Substitutions in a minibinder against a clostridial hydrogenase maturation protease

The target is a hydrogenase maturation protease from Clostridia, or possibly one domain of it.

Target sequence: MNKKVIAIGNRFMQDDGIALVVGKRIRELMVEKGVDVIISEADMNSCIEDIQPGDEVYVMDSTYYGILPGSITFSSLKSKKDKKYIASSMNGFKLMNTLMLYKKRLKVFFIGIEIASIEMKEGISKTLASKMDDICNHIIKLIL

Starting binder sequence: NRRRRLREELKILANAAERYEFHIYQRAERMPNPDEETIEKILKRMKKIHEQIAEKAEEVLKEM

Co-folded model of the target and the binder:
Amino acid sequence: MNKKVIAIGNRFMQDDGIALVVGKRIRELMVEKGVDVIISEADMNSCIEDIQPGDEVYVMDSTYYGILPGSITFSSLKSKKDKKYIASSMNGFKLMNTLMLYKKRLKVFFIGIEIASIEMKEGISKTLASKMDDICNHIIKLIL
Amino acid sequence: NRRRRLREELKILANAAERYEFHIYQRAERMPNPDEETIEKILKRMKKIHEQIAEKAEEVLKEM
């Protein structure tokens, strides 16, 4: 059983890239602790090839719930109904759904990072950048 | 490889549109009583994002 992090986002959509940035920032520490980090912008299928039965998988994505920017949502996914309400995108929903059906005995968790703004612009907003250390530290504690 | 880069740009653009619209859909589900100012800001941002996607698609077309 291994822990794996799958970071999902689009780097060209401002804060929609937040999970990708966080994944890259925490990757060195995660690997030192035996946790694999997979950064997935456009190819979700290759992520699935690396997942083994019994793995503990953290799907990390951005959210736009209208709560305080930088807030972390953490959920354990126990049923398809729970997955549907948590997923931040159709691609994220399809990934979580596939993980639950294809790789049985997985523990799947969702980590949502609330955006401050979203526009077609590469790079994280100043709001999220100012909170980056707190965001990363919180997520590290959730995983480790 | 130029063709590989163009294919990746196409996927990123399509993904950007999908992710943006899904985020807005989720935001709307959590706004039971939005005021008109909030709705107007979201609609203006949605218009701007789709214009930017169209502009990017046009740039890629010119490179072909």

All structures and binding effects described here are computed, not measured.

In the Arg19Lys and Phe22Leu variant, binding is predicted to be weaker than in the starting design. Originally, in the binder's first helix, Arg19 forms salt bridges with the target's Asp16 and Asp61 and hydrogen bonds to Ser62 and Ser89, while Phe22 lies along target residues Ala87 to Ser89. The variant cannot be placed reliably. Lysine may lack the reach of arginine's guanidinium group, but the two effects cannot be separated.

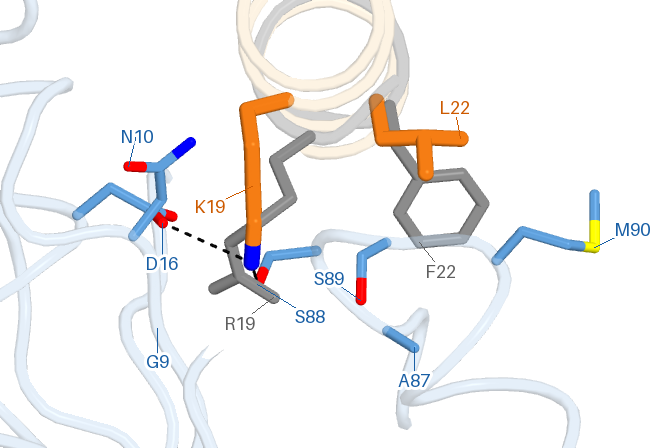
Arg19Lys and Phe22Leu near the target's Asp16 and Ala87 to Met90, with old side chains gray, new ones orange and target residues blue. Here and below, any dashes link polar atoms that lie close in one sampled model; some don't hold up in repeat predictions, and the text doesn't count them.

One would expect the Ile42Tyr variant to bind more tightly than the starting design. Ile42, in the second helix, has no lasting contact, whereas tyrosine rests against the target's Tyr64 and hydrogen bonds to it. The longer, hydroxyl-tipped side chain apparently bridges a gap, and the binder's His23 also gains contact with the target's Ser88 and Ile118. This becomes the working design.

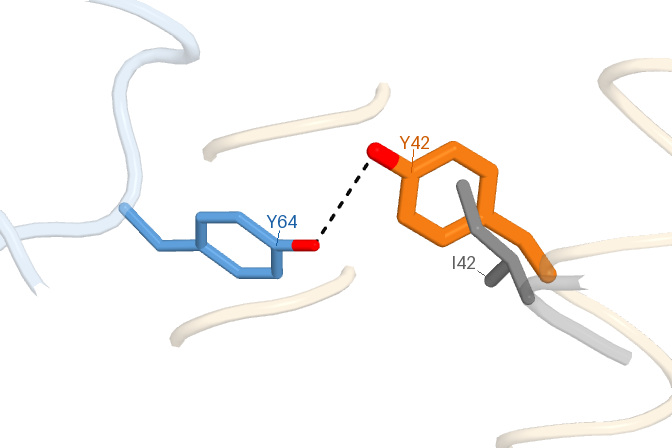
Ile42Tyr beside the target's Tyr64.

Ile49Thr is predicted to enhance affinity over the working design. Ile49, also in the second helix, sits against the target's Met13 and Glu119; threonine only grazes that area. The binder's Lys48 loses its salt bridge to Glu119 too, so the contacts do not explain the gain. Thr49 is carried forward.

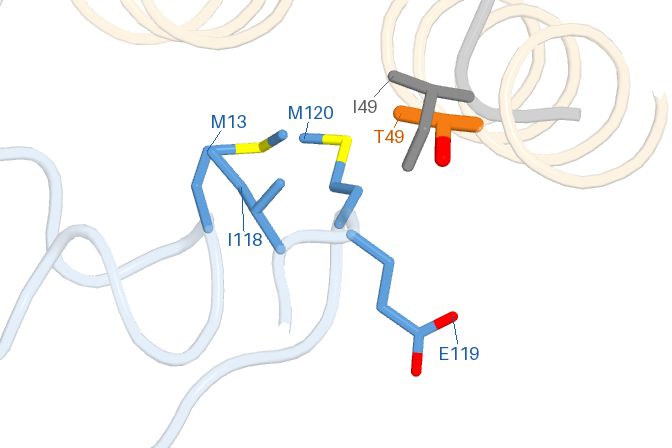
Ile49Thr near the target's Met13 and Ile118 to Met120.

Arg27Gln likely makes a poorer binder than the working design. Arg27, in the first helix, lies across the target's Tyr64 and Gly66. Glutamine stays against Tyr64 and hydrogen bonds to its backbone, but misses Gly66, and the binder's Tyr42 stops packing with Tyr64. Arginine's length seems to help cover this loop.

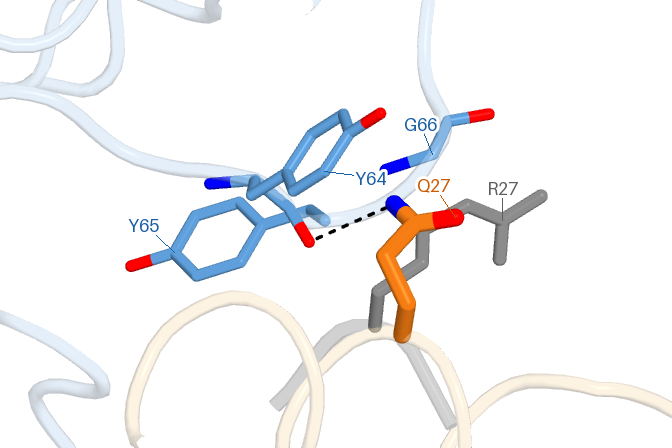
Arg27Gln at the target's Tyr64, Tyr65 and Gly66.

For Ile12Val, the predicted effect on binding is neutral. Both residues touch the target's Phe12 and hydrogen bond through their backbone to Asn10, so isoleucine's extra carbon appears dispensable. The binder's Arg19 loses its bond to the target's Ser89 at no evident cost. The working design keeps Ile12.

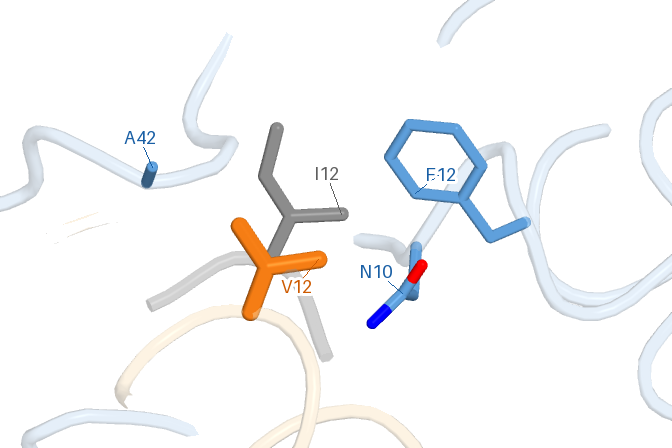
Ile12Val beside the target's Asn10 and Phe12.

With Asn15Gly and Phe22Lys, the models indicate impaired binding relative to the working design. Asn15 hydrogen bonds to the target's Asn10 and Asn91, while glycine only brushes Asn10. Lys22 trades phenylalanine's contact with Ala87 to Met90 for a salt bridge to the target's Asp61 and a bond to the Ser62 backbone. The binder's Arg19 also loses touch with Gly9 and Ser89. Lysine may compete with it for Asp61, or glycine may loosen the helix.

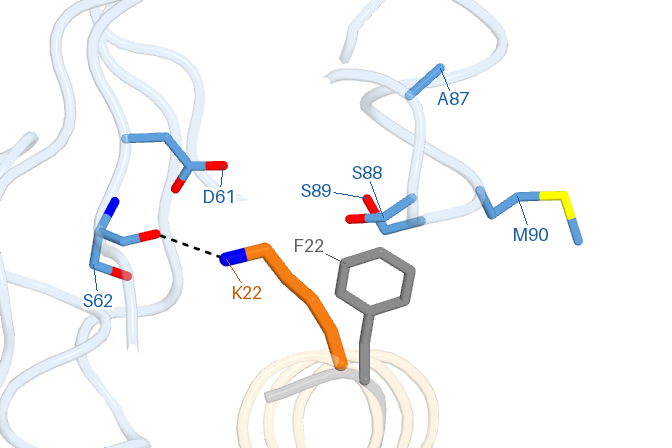
Phe22Lys near the target's Asp61, Ser62 and Ala87 to Met90.

In the Ile12Thr and Leu13Gly variant, the modelled interaction is weaker than in the working design. Threonine retains isoleucine's contacts with the target's Asn10 and Phe12, but glycine gives up leucine's hydrophobic contact with the target's Met120. That loss, along with glycine's poor fit in helices, makes position 13 the likelier cause, though neither substitution is tested alone.

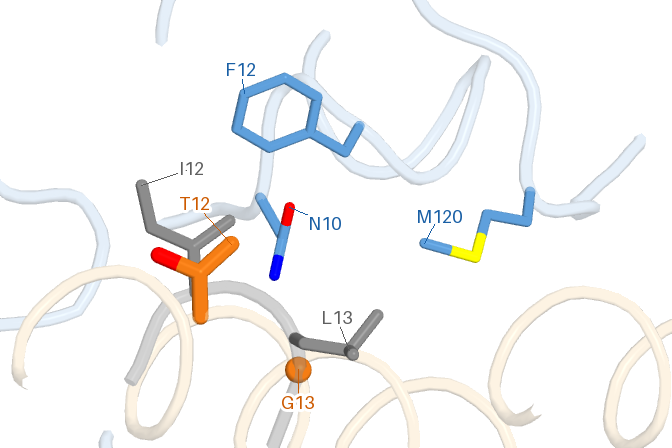
Ile12Thr and Leu13Gly with the target's Asn10, Phe12 and Met120.

The Phe22Ala and Arg30Asn variant would be expected to bind more tightly than the working design. Alanine only skims the target's Ser88 to Met90, where phenylalanine lay, and Asn30 keeps arginine's contact with the target's Tyr65. Elsewhere, the binder's Asn15 reaches Ala42, Gln26 reaches Tyr64, and Lys48 regains its salt bridge to Glu119. Less bulk may let the first helix settle better, although neither substitution can be credited alone. Both enter the working design.

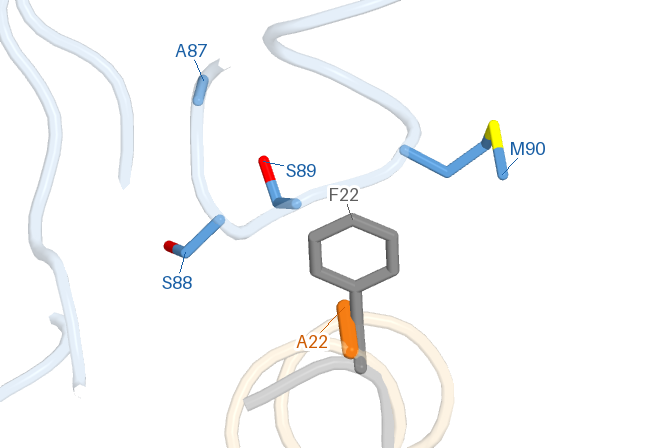
Phe22Ala facing the target's Ala87 to Met90.

Tyr20Asn is predicted to reduce affinity sharply from that of the working design. The Tyr20 ring lies against the target's Met13 and Ile118, and the short, polar asparagine holds neither. The binder's His23 also loses its hydrogen bond to the target's Asp16 and its packing with Ser62. The ring thus seems both to cover a hydrophobic patch and to support the histidine a turn away.

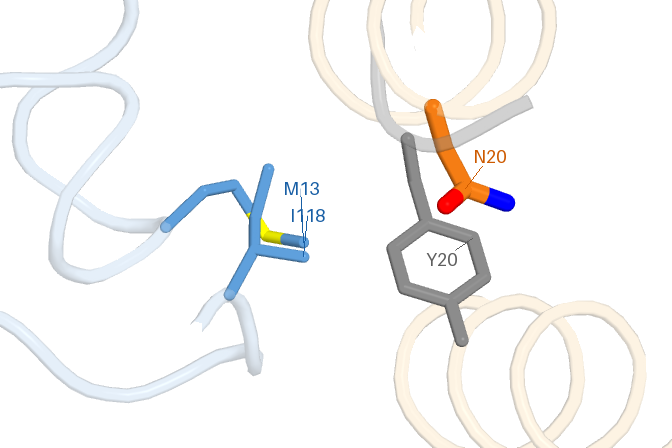
Tyr20Asn with the target's Met13 and Ile118.

Arg45Lys likely leaves the binder on par with the working design. By now Arg45, in the second helix, makes only glancing contact with the target's Tyr64, and lysine makes none that persists, so there is probably little to lose. The salt bridge from the binder's Lys48 to Glu119 disappears without apparent penalty. Arg45 stays.

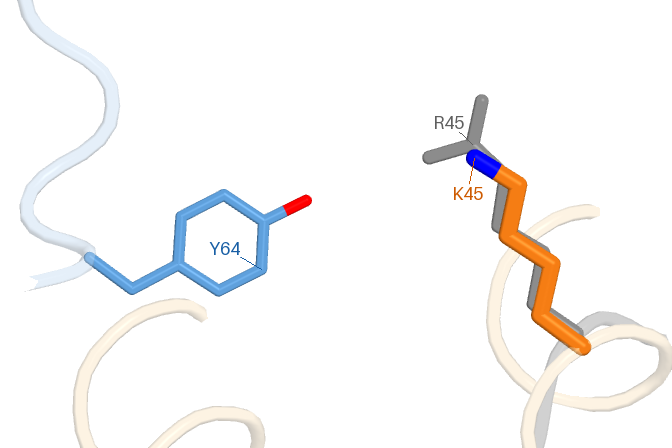
Arg45Lys near the target's Tyr64.

For Gln26Thr with Arg27Ser, the prediction is unfavorable against the working design. Gln26 hydrogen bonds to the backbone of the target's Tyr64 and touches Tyr64, Tyr65 and Ser88; threonine retains only Tyr65. Ser27 keeps its contact and main-chain bond with Tyr64 but falls short of Gly66, and the binder's Tyr42 loses its hydrogen bond. The shorter pair probably holds this loop less well.

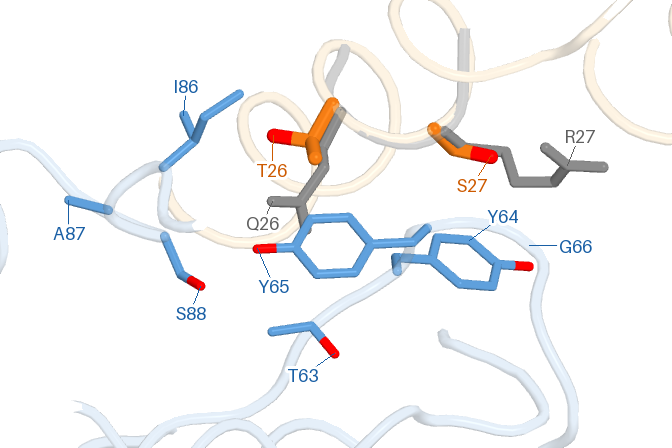
Gln26Thr and Arg27Ser near the target's Thr63 to Gly66 and Ser88.

Changing the binder by Asn30Gly and Ile53Arg brings a large predicted loss of binding. In the working design, Asn30 touches the target's Tyr65 and Ile53, in the second helix, meets Met120. The variant yields no trustworthy complex, so the contacts cannot assign blame, but a charged group beside methionine is a plausible liability, as is removing the side chain facing Tyr65.

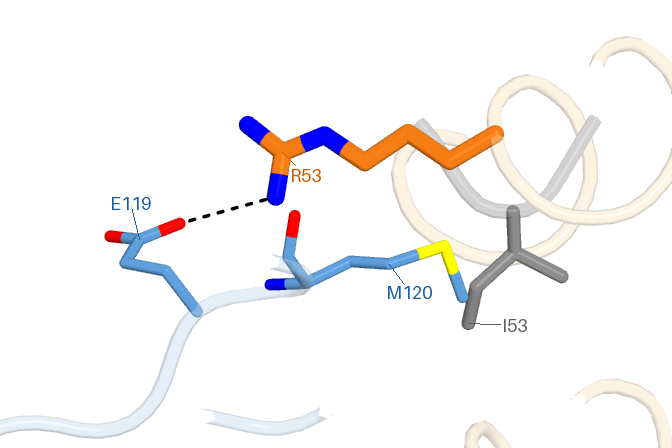
Ile53Arg near the target's Glu119 and Met120.

In the Glu18Thr and Gln52Tyr variant, binding is computed to be weaker than in the working design. Glu18 has only marginal contact with the target's Met90 and Asn91, which threonine drops. Tyr52 still touches the target's Met120 but lacks glutamine's hydrogen bond to its backbone, and the binder's Asn15 and Lys48 lose contact with Ala42 and Glu119. The bulky ring may fit poorly here, though Thr18 could contribute.

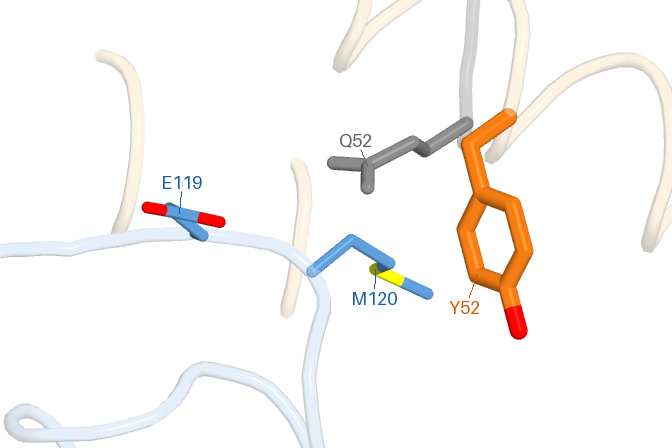
Gln52Tyr beside the target's Glu119 and Met120.

One would expect Ala16Lys to bind far more weakly than the working design. The binder's Ala16 sits directly against the target's Met13, and with lysine there the models find no dependable binding mode. The likely reason is that this close hydrophobic contact cannot accommodate a long, charged side chain.

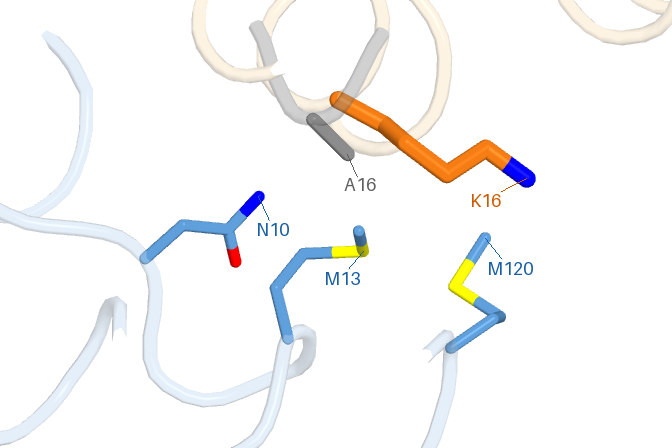
Ala16Lys near the target's Asn10, Met13 and Met120.

His23Phe with Ile53Val is predicted to reduce affinity greatly relative to the working design. Phenylalanine fills much the same site as histidine but cannot make its hydrogen bonds to the target's Asp16 and Ser62. Valine still touches the target's Met120, while the binder's Asn15, Lys48 and Gln52 each lose an interaction. Setting a nonpolar ring against a carboxylate is the more plausible cause, though it is not isolated.

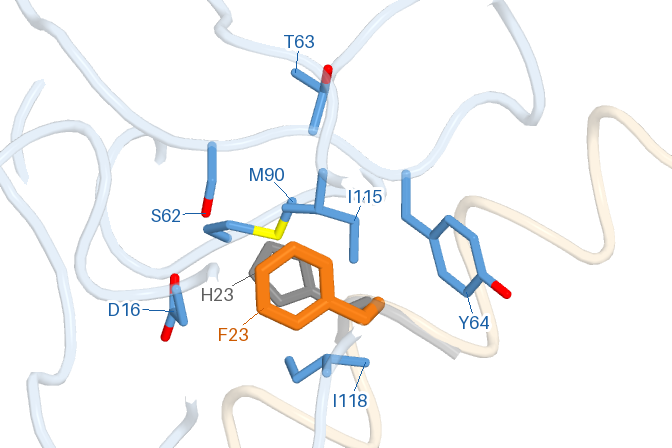
His23Phe among the target's Asp16, Ser62, Thr63, Tyr64 and Ile118.

Glu18Ser likely binds about as well as the working design, which keeps its glutamate. Serine gives up only the faint contact with the target's Met90 and Asn91. The binder's Gln52 also loses its bond to the Met120 backbone, which suggests that this loss alone does not explain the earlier result with Glu18Thr and Gln52Tyr.

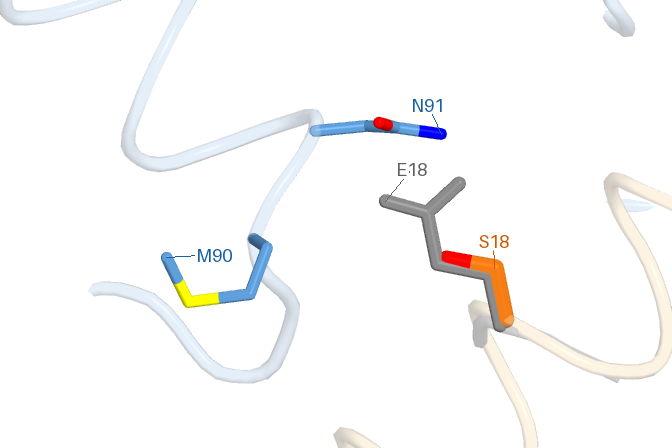
Glu18Ser near the target's Met90 and Asn91.

For Gln26Leu with Arg27Gln, the computed outcome is strongly unfavorable against the working design. Leucine touches the same target residues as Gln26 but cannot hydrogen bond to the Tyr64 backbone. Gln27 bonds there but again misses Gly66, and the binder's Tyr42 loses its hold on Tyr64 entirely. Arg27Gln alone was a smaller setback in an earlier background, so leucine probably adds to the cost.

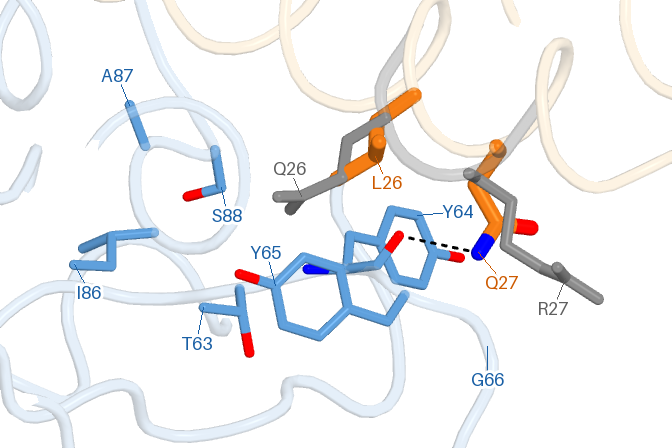
Gln26Leu and Arg27Gln near the target's Thr63 to Gly66 and Ser88.

With Ala16Arg and Arg19Lys, binding is predicted to be severely impaired compared with the working design. These alter the residue against the target's Met13 and the one bridging its Asp16 and Asp61, and no credible complex emerges. Crowding at position 16 could suffice, as with lysine there, so the separate cost of Lys19 remains unknown.

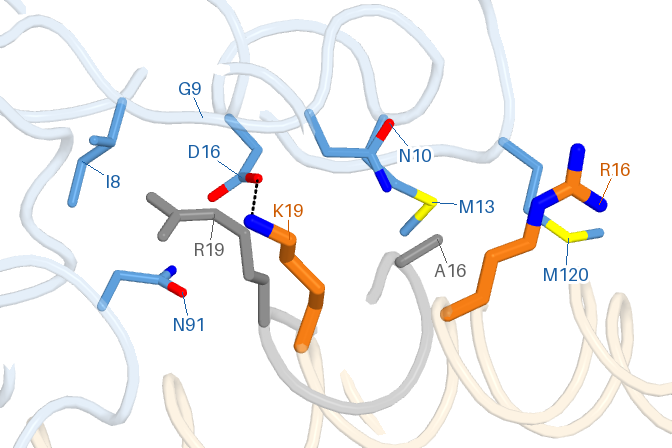
Ala16Arg and Arg19Lys near the target's Gly9, Asn10, Met13 and Asp16.

The best design overall carries Phe22Ala, Arg30Asn, Ile42Tyr and Ile49Thr. It is predicted to bind far better than the starting design, and its interface is modelled with confidence.

Final binder sequence: NRRRRLREELKILANAAERYEAHIYQRAENMPNPDEETIEKYLKRMKKTHEQIAEKAEEVLKEM

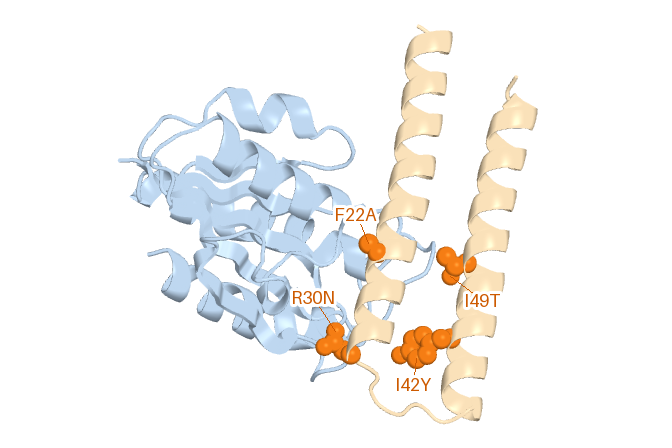
The final complex, with the target pale blue, the binder pale orange and side chains that differ from the start as orange spheres.

Against this target, the predictions favor a first helix with a small residue at 16 against Met13 and a large hydrophobic ring at 20 over Met13 and Ile118. They also appear to favor arginine at 19 for Asp16 and Asp61, and a hydrogen-bonding histidine at 23 for Asp16 and Ser62, although these are only changed in pairs. The target's Tyr64 loop is best served by the binder's Gln26, a long Arg27 and Tyr42, and its Met120 by nonpolar contact, such as that from Ile53. Threonine is preferred to isoleucine at 49, and Ala22 with Asn30 is favored as a pair, while positions 12, 18 and 45 tolerate valine, serine and lysine respectively. The models argue against long, charged side chains at 16, a small polar one at 20 and shortening residue 27, and more tentatively against glycine at contact positions, charge at 53 and nonpolar replacements at 23 or 26.